Scientist: The target is a DUF3293 domain-containing protein from Vibrio: MKIDAQLWAAYADPYFRFQSPVKCRCFAIITAWNPASVWRSNEENNRNNRQLRQDIDHNYYVDVLVGDEIFSWAEESFAVEVSLQKAVELGRKFGQNAVYYAESEELFLVSCDENETKLALGKWQLRCR

The starting minibinder is: SAQEAITSFLREFRDAFRNLFANFNARADALGGDPAAKKAFTEQAAKEQEAFYEDFRRKFRELLRENGLGDLIDDN

This is the structural model for those sequences.
């Protein structure tokens, strides 16, 4: 279903802290934390991310923290070398409203609903902290 | 301007959302290891979060009306 407009706008201002340099040109940023934007305990979120990691274990990926600029709120995520179509499939499997996708330097927020609305967010490197 | 009002509202929403989840985390940590208490709290947190979304959805609709953007509202 459609994401609340205020929630969508909040997702449109992400910041990233990569645990290591990203060595691929195109990648998705995906989490299994807080499915449907509903709070879950850290224990449940870590279990969900273990399942996501198993699904992407054969792909090149790096850990990335996604949150506000000072990471006062953040979700542990993966930057994974997959197609946009696969990224949306993974987002849907793990109940996510949206995923991020980088095409070279350009970052997009992509809804996981049937519309797959794609919002350009500029250069992802400018959002690294 | 309408743009400024929307930007300010979204900043308020992000701050409130962050504080809500921080509060849930603190309350969950305080429960210790009782699985029944944790399950009951997860259900309570979902209710509180739904009320939070409804409150901000209502405020956003009102903001849009106040700024001449009422045609964007789906009022069900």
């Amino acid at each position: 279903m459609k994401i609340d407009a205020q929630l969508w706008a909040a997702y449109a201002d992400p910041y990233f802290r990569f645990q290591s340099p990203v060595k691929c040109r195109c990648f998705a940023i995906i989490t299994a934390w807080n499915p449907a934007s509903v709070w879950r305990s850290n224990e449940e979120n870590n279990r969900n991310n273990r399942q996501l990691r198993q699904d992407i274990d054969h792909n090149y990926y790096v850990d990335v923290l996604v949150g506000d600029e000072i990471f006062s709120w953040a979700e542990e995520s993966f930057a994974v070398e997959v197609s946009l179509q696969k990224a949306v499939e993974l987002g849907r499997k793990f109940g996510q409203n949206a995923v991020y996708y980088a095409e070279s330097e350009e970052l997009f927020l992509v809804s996981c609903d049937e519309n797959e609305t794609k919002l350009a967010l500029g250069k992802w490197q400018l959002r690294c902290r | 301007s309408a743009q400024e009002a929307i930007t300010s509202f979204l900043r308020e929403f992000r701050d409130a959302f962050r504080n809500l989840f921080a509060n849930f985390n603190a309350r969950a940590d305080a429960l210790g290891g009782d699985p029944a208490a944790k399950k009951a709290f997860t259900e309570q947190a979902a209710k509180e979060q739904e009320a939070f979304y409804e409150d901000f959805r209502r405020k956003f609709r009102e903001l849009l009306r106040e700024n001449g953007l009422g045609d964007l509202i789906d009022d069900n």

Colleague: Every structure and outcome here is a computed prediction, unverified by measurement.

Scientist: Binder F21, in the first helix, rests against target N34, W39 and W73. Would F21L loosen the binder's hold?

Colleague: Yes, the predicted hold weakens. The model cannot place this candidate reliably, so its contacts are unknown. Leucine may be too small to span the two tryptophans.

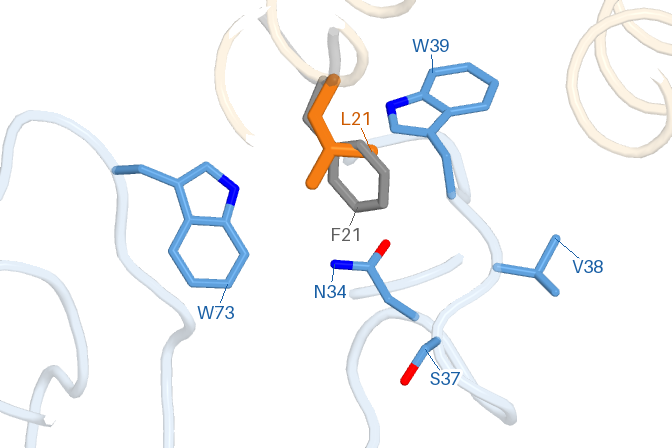
F21L is shown with the old side chain in gray, the new one in orange, and target N34, S37, V38, W39 and W73 in blue. Dashes in these pictures mark polar contacts in a single prediction; only those that persist from model to model count as bonds in the text.

Scientist: One turn along, binder N25 hydrogen-bonds to target W39. Could you say whether N25L is favourable?

Colleague: It is predicted to be unfavourable. Leucine only grazes target W39 and N42, and the salt bridge from binder K38 to target E43 disappears. A hydrocarbon side chain cannot replace the hydrogen bond, which probably contributes.

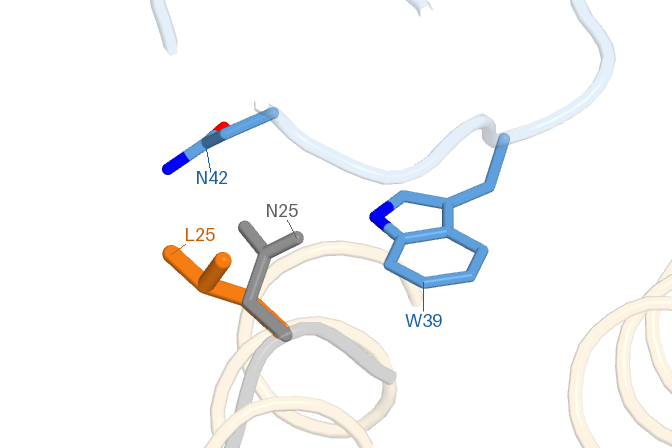
N25L is shown with target W39 and N42.

Scientist: Binder F56, in the second helix, just brushes target Q6. Good or bad for binding: F56L?

Colleague: Neither, in the model, so F56 stays. Leucine makes no lasting target contact, but the ring apparently has little to lose.

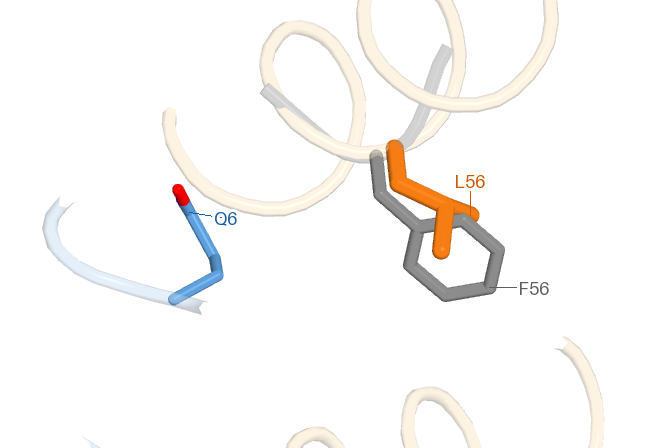
F56L is shown with target Q6.

Scientist: Back to binder F21 and its contacts with target N34, W39 and W73. Would F21K compromise the hold?

Colleague: Yes, that is the prediction, and no dependable bound arrangement emerges. Burying a charge is probably costly, though the loss with leucine too suggests the ring itself matters.

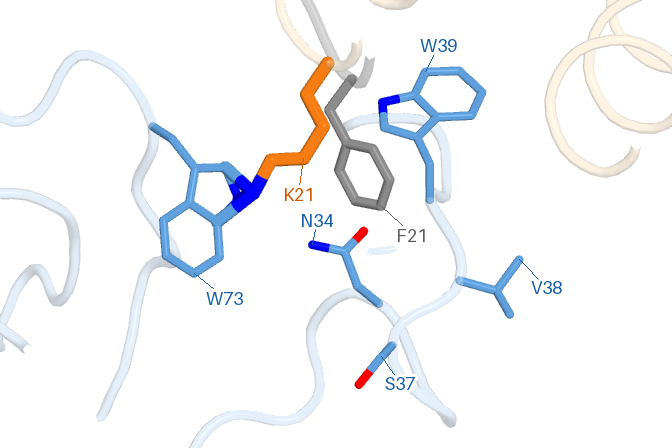
F21K is shown with target N34, S37, V38, W39 and W73.

Scientist: Binder A45, in the second helix, lies against target W39. Is A45W a favourable mutation?

Colleague: No, predicted binding is far worse, and the binder's placement is uncertain. Alanine likely lets W39 nestle close to the helix, leaving no room for a bulky indole.

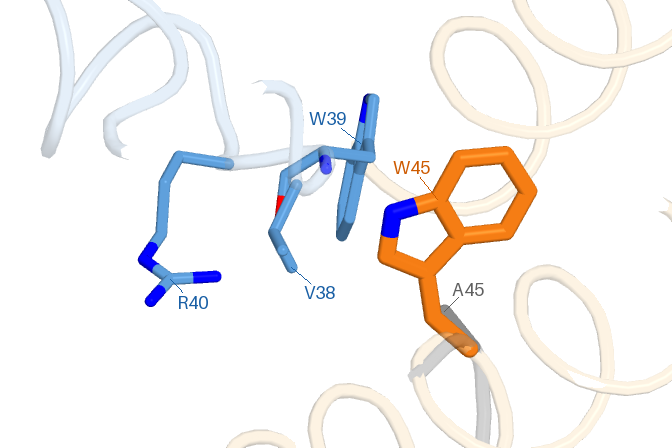
A45W is laid onto the earlier design's pose, with target V38, W39 and R40.

Scientist: Binder F24 meets target W39 from the first helix. Is F24I good or bad?

Colleague: Bad for predicted binding. Isoleucine still touches W39, and binder Q49 and Y53 gain packing against target W39 and S37, respectively, so the contacts don't explain the loss. Perhaps a flat ring fits better, or the branched side chain suits this helix less.

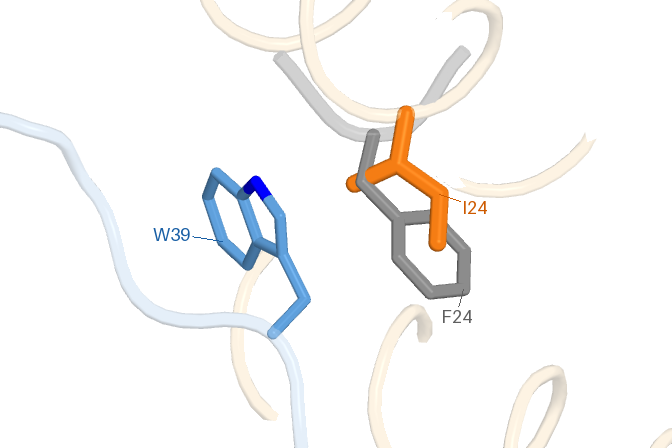
F24I is shown with target W39.

Scientist: Binder Q49, in the second helix, hydrogen-bonds to the target backbone at S37 and W39 and leans on V38. Would Q49L weaken the hold?

Colleague: Unlikely; the modelled hold is about the same, and Q49 stays. Leucine keeps the V38 contact without the hydrogen bonds. Those bonds may do little more than repay the cost of taking glutamine out of water.

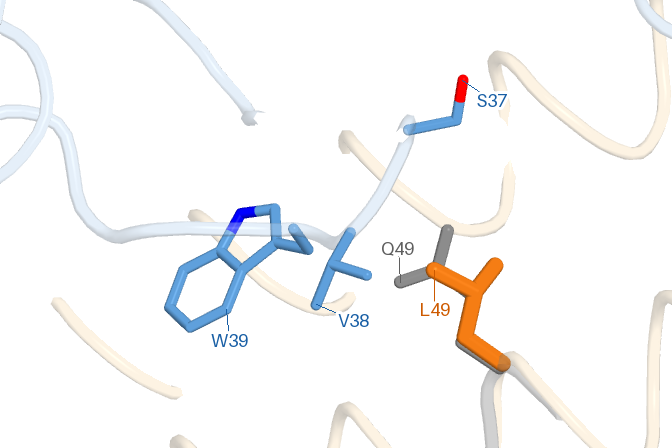
Q49L is shown with target S37, V38 and W39.

Scientist: Binder F13, in the first helix, sits against Q6 and L7 on a target helix. Does F13H favour binding?

Colleague: No, it is computed to be unfavourable, with no trustworthy placement to inspect. Histidine is smaller and more polar, so it probably covers L7 less well.

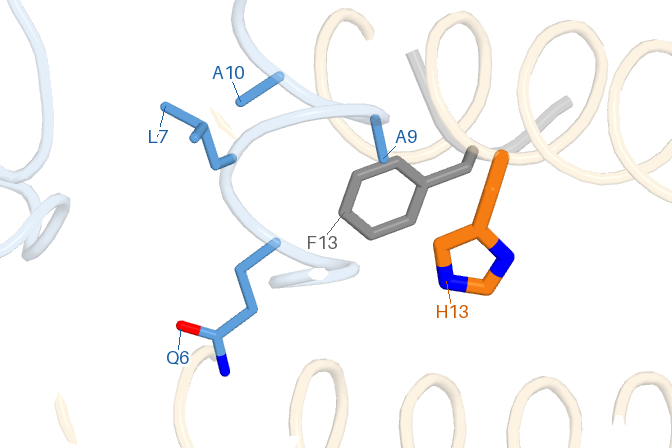
F13H is shown with target Q6, L7, A9 and A10.

Scientist: Binder F41 presses on target W39 from the second helix. Good or bad: F41N?

Colleague: Very bad, according to the model, which settles on no reliable complex. A short, polar amide presumably cannot replace the hydrophobic wall beside W39.

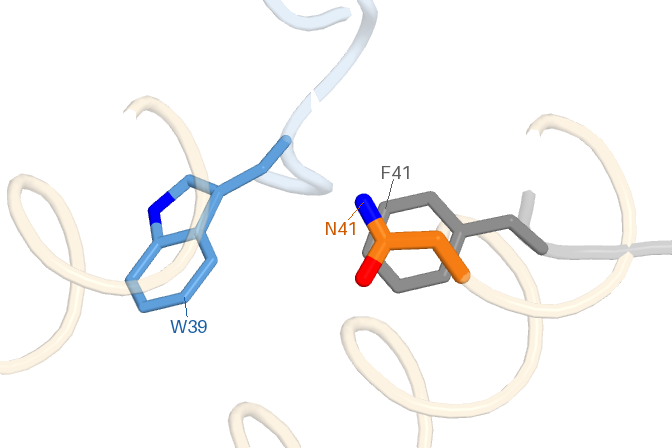
F41N is shown with target W39.

Scientist: Binder Y53, in the second helix, contacts target L7 and hydrogen-bonds to the backbone of target S37. Would Y53M compromise the hold?

Colleague: Unlikely; the predicted hold tightens greatly, and this candidate becomes the baseline. Methionine gives up the hydrogen bond but packs against target D4 and L7, while binder F56 gains a backbone hydrogen bond with target Q6. A slimmer, flexible side chain may let the helix settle better against this patch.

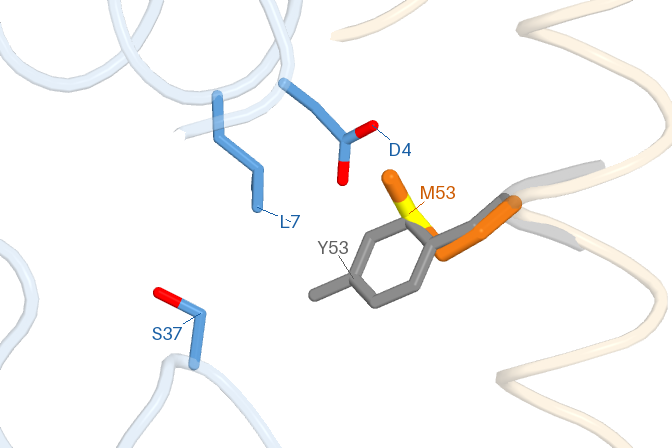
Y53M is shown with target D4, L7 and S37.

Scientist: With M53 in place, binder F13 still lies against target Q6 and L7. Is F13L favourable?

Colleague: No, it is strongly unfavourable in the prediction. Leucine retains only L7. Binder F21 picks up target V38, but binder R18 loses its hydrogen bond and packing with target S72, and binder M53 leaves target D4. Shrinking this side chain seems to shift the wider interface.

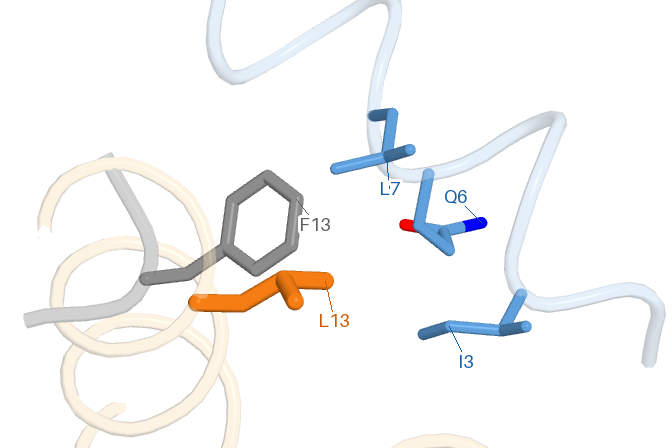
F13L is shown with target I3, Q6 and L7.

Scientist: Binder F60, further along the second helix, covers target A5. Is F60L good or bad for binding?

Colleague: Neither, as modelled, so F60 stays. Leucine skims target A5 and Q6. Binder M53 gains packing against Q6, while binder F56 loses its backbone hydrogen bond there, and these changes may roughly cancel.

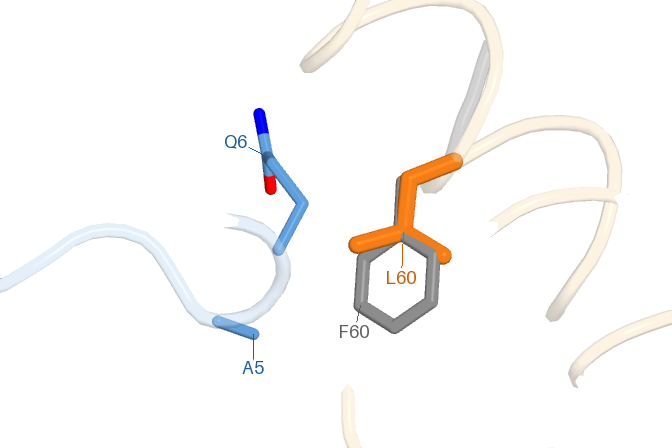
F60L is shown with target A5 and Q6.

Scientist: Binder A45 also touches target W39 in this baseline. Would A45W loosen the hold here?

Colleague: Yes, the expected hold is far weaker, again with no credible placement. The likely crowding around W39 appears to persist with either residue at binder position 53.

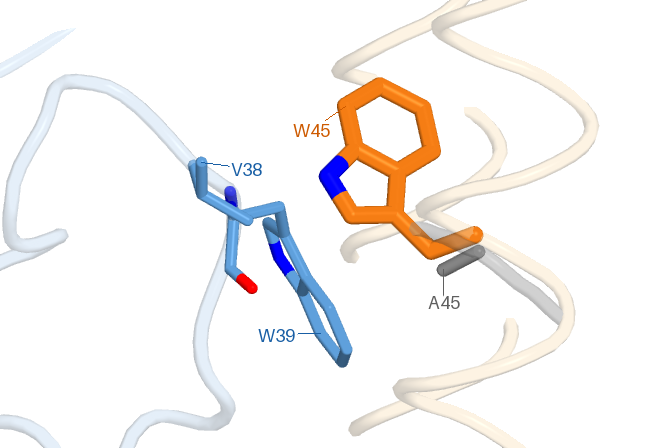
A45W is laid onto the earlier design's pose, with target V38 and W39.

Scientist: Binder R57, in the second helix, forms a salt bridge with target D4. Could you say whether R57A is favourable?

Colleague: It is unfavourable for predicted binding. Alanine makes only a glancing contact with target Q6, and losing the charge pair is the likely cost.

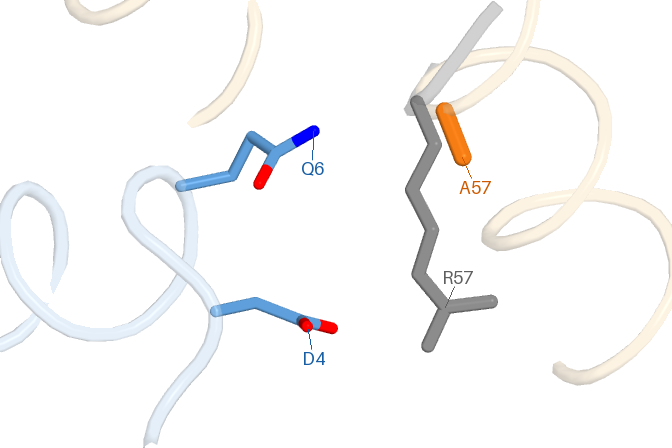
R57A is shown with target D4 and Q6.

Scientist: And R57M, replacing that same partner of target D4: good or bad?

Colleague: Very bad, by the prediction. Methionine hardly reaches target Q6 and forms no salt bridge. Binder M53 loses target D4 and binder R18 loses target S72, although binder F21 gains target V38. Together, the two mutations suggest that length cannot substitute for positive charge.

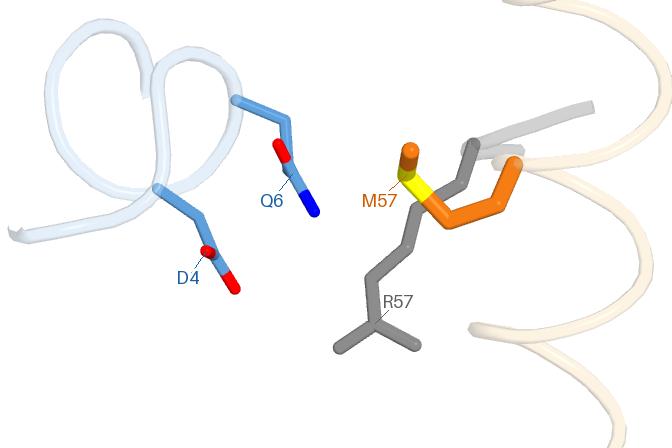
R57M is shown with target D4 and Q6.

Scientist: Binder R18, in the first helix, makes a salt bridge with target D68, hydrogen-bonds to target S72, and rests against S72 and neighbouring W73. Would R18K weaken the hold?

Colleague: Unlikely; the computed hold is about unchanged, and R18 stays. Lysine keeps the salt bridge, the hydrogen bond and the W73 contact, so either long, positive side chain seems to serve.

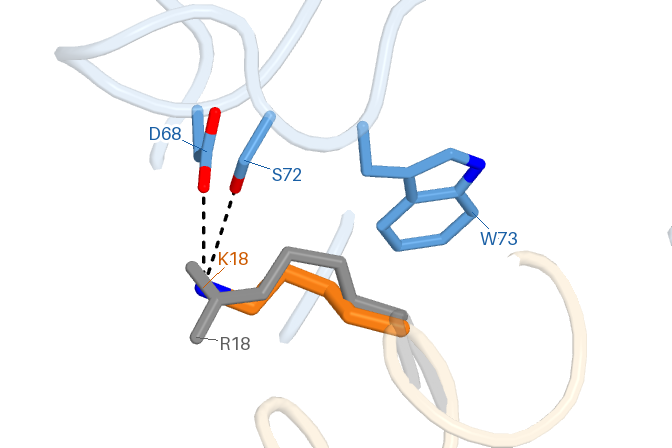
R18K is shown with target D68, S72 and W73.

Scientist: Returning to binder F13, against target Q6 and L7, is F13D favourable?

Colleague: No, modelled binding worsens. Aspartate touches and hydrogen-bonds to Q6 but loses L7. Binder F17 and F56 gain packing against Q6, while binder L10 loses it, F56 loses its backbone hydrogen bond, and binder M53 leaves target D4. All three replacements point to a preference for a large, nonpolar ring, though the contacts don't explain why leucine fares worse than aspartate.

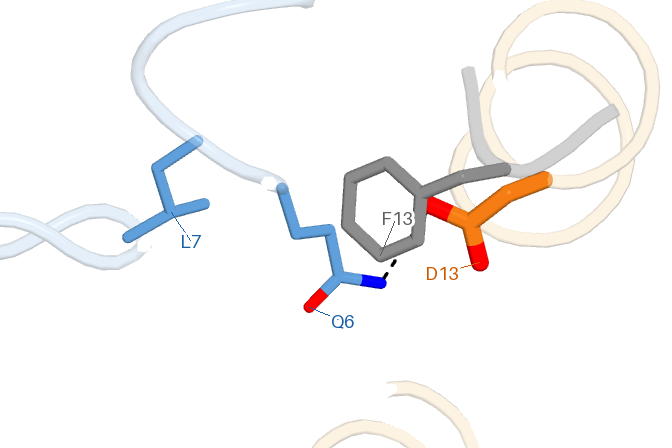
F13D is shown with target Q6 and L7.

Scientist: Binder A22, in the first helix, has no consistent contact with the target. Good or bad for binding: A22L?

Colleague: Good, in the prediction, and it joins Y53M in the baseline. Leucine reaches target W73, although binder R18 stops packing against target S72. The longer side chain probably buries tryptophan surface that alanine leaves exposed.

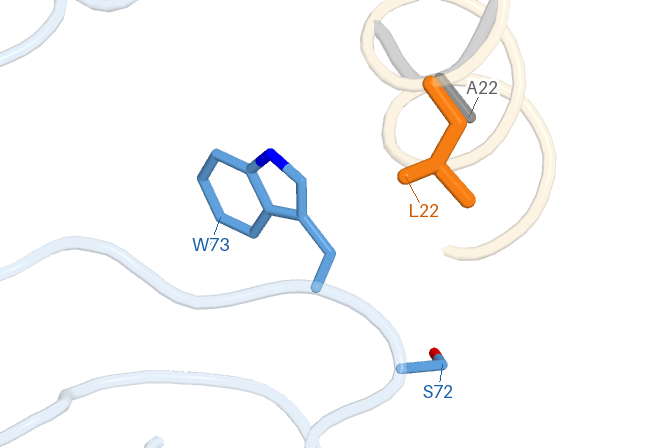
A22L is shown with target S72 and W73.

Scientist: Which design is best overall?

Colleague: The one carrying Y53M and A22L, predicted to bind far better than the start, with a confidently modelled interface: SAQEAITSFLREFRDAFRNLFLNFNARADALGGDPAAKKAFTEQAAKEQEAFMEDFRRKFRELLRENGLGDLIDDN

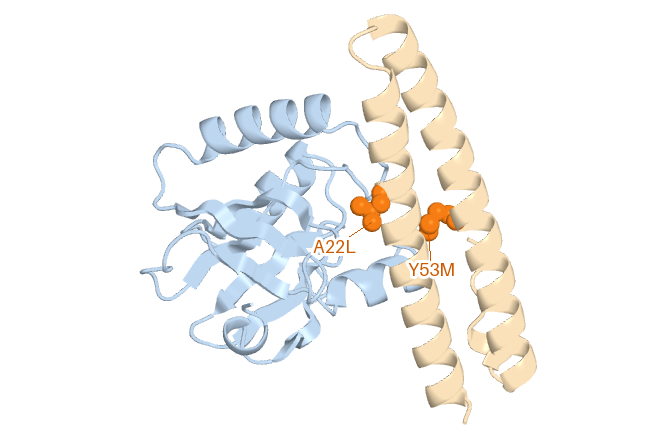
The whole final complex is shown with the target in pale blue, the binder in pale orange, and the A22L and Y53M side chains as orange spheres.

Scientist: What does this target want from a binder?

Colleague: The predictions favour close-fitting hydrophobic cover for its loop tryptophans, W39 and W73. Around W39, that means aromatic binder F21, F24 and F41, a small A45, and a hydrogen bond from N25. Binder F21 also reaches W73, where L22 adds cover.

At the target helix bearing Q6 and L7, they favour phenylalanine at binder position 13 and flexible methionine over tyrosine at 53. Target D4 appears to need a positive partner at binder position 57, while target D68 pairs with either arginine or lysine at 18. Binder positions 49, 56 and 60 each tolerate leucine.

The predictions argue against shrinking the central aromatic residues or making them polar, adding great bulk at binder position 45, and trading the hydrogen bond at 25 or the salt bridge at 57 for a nonpolar side chain.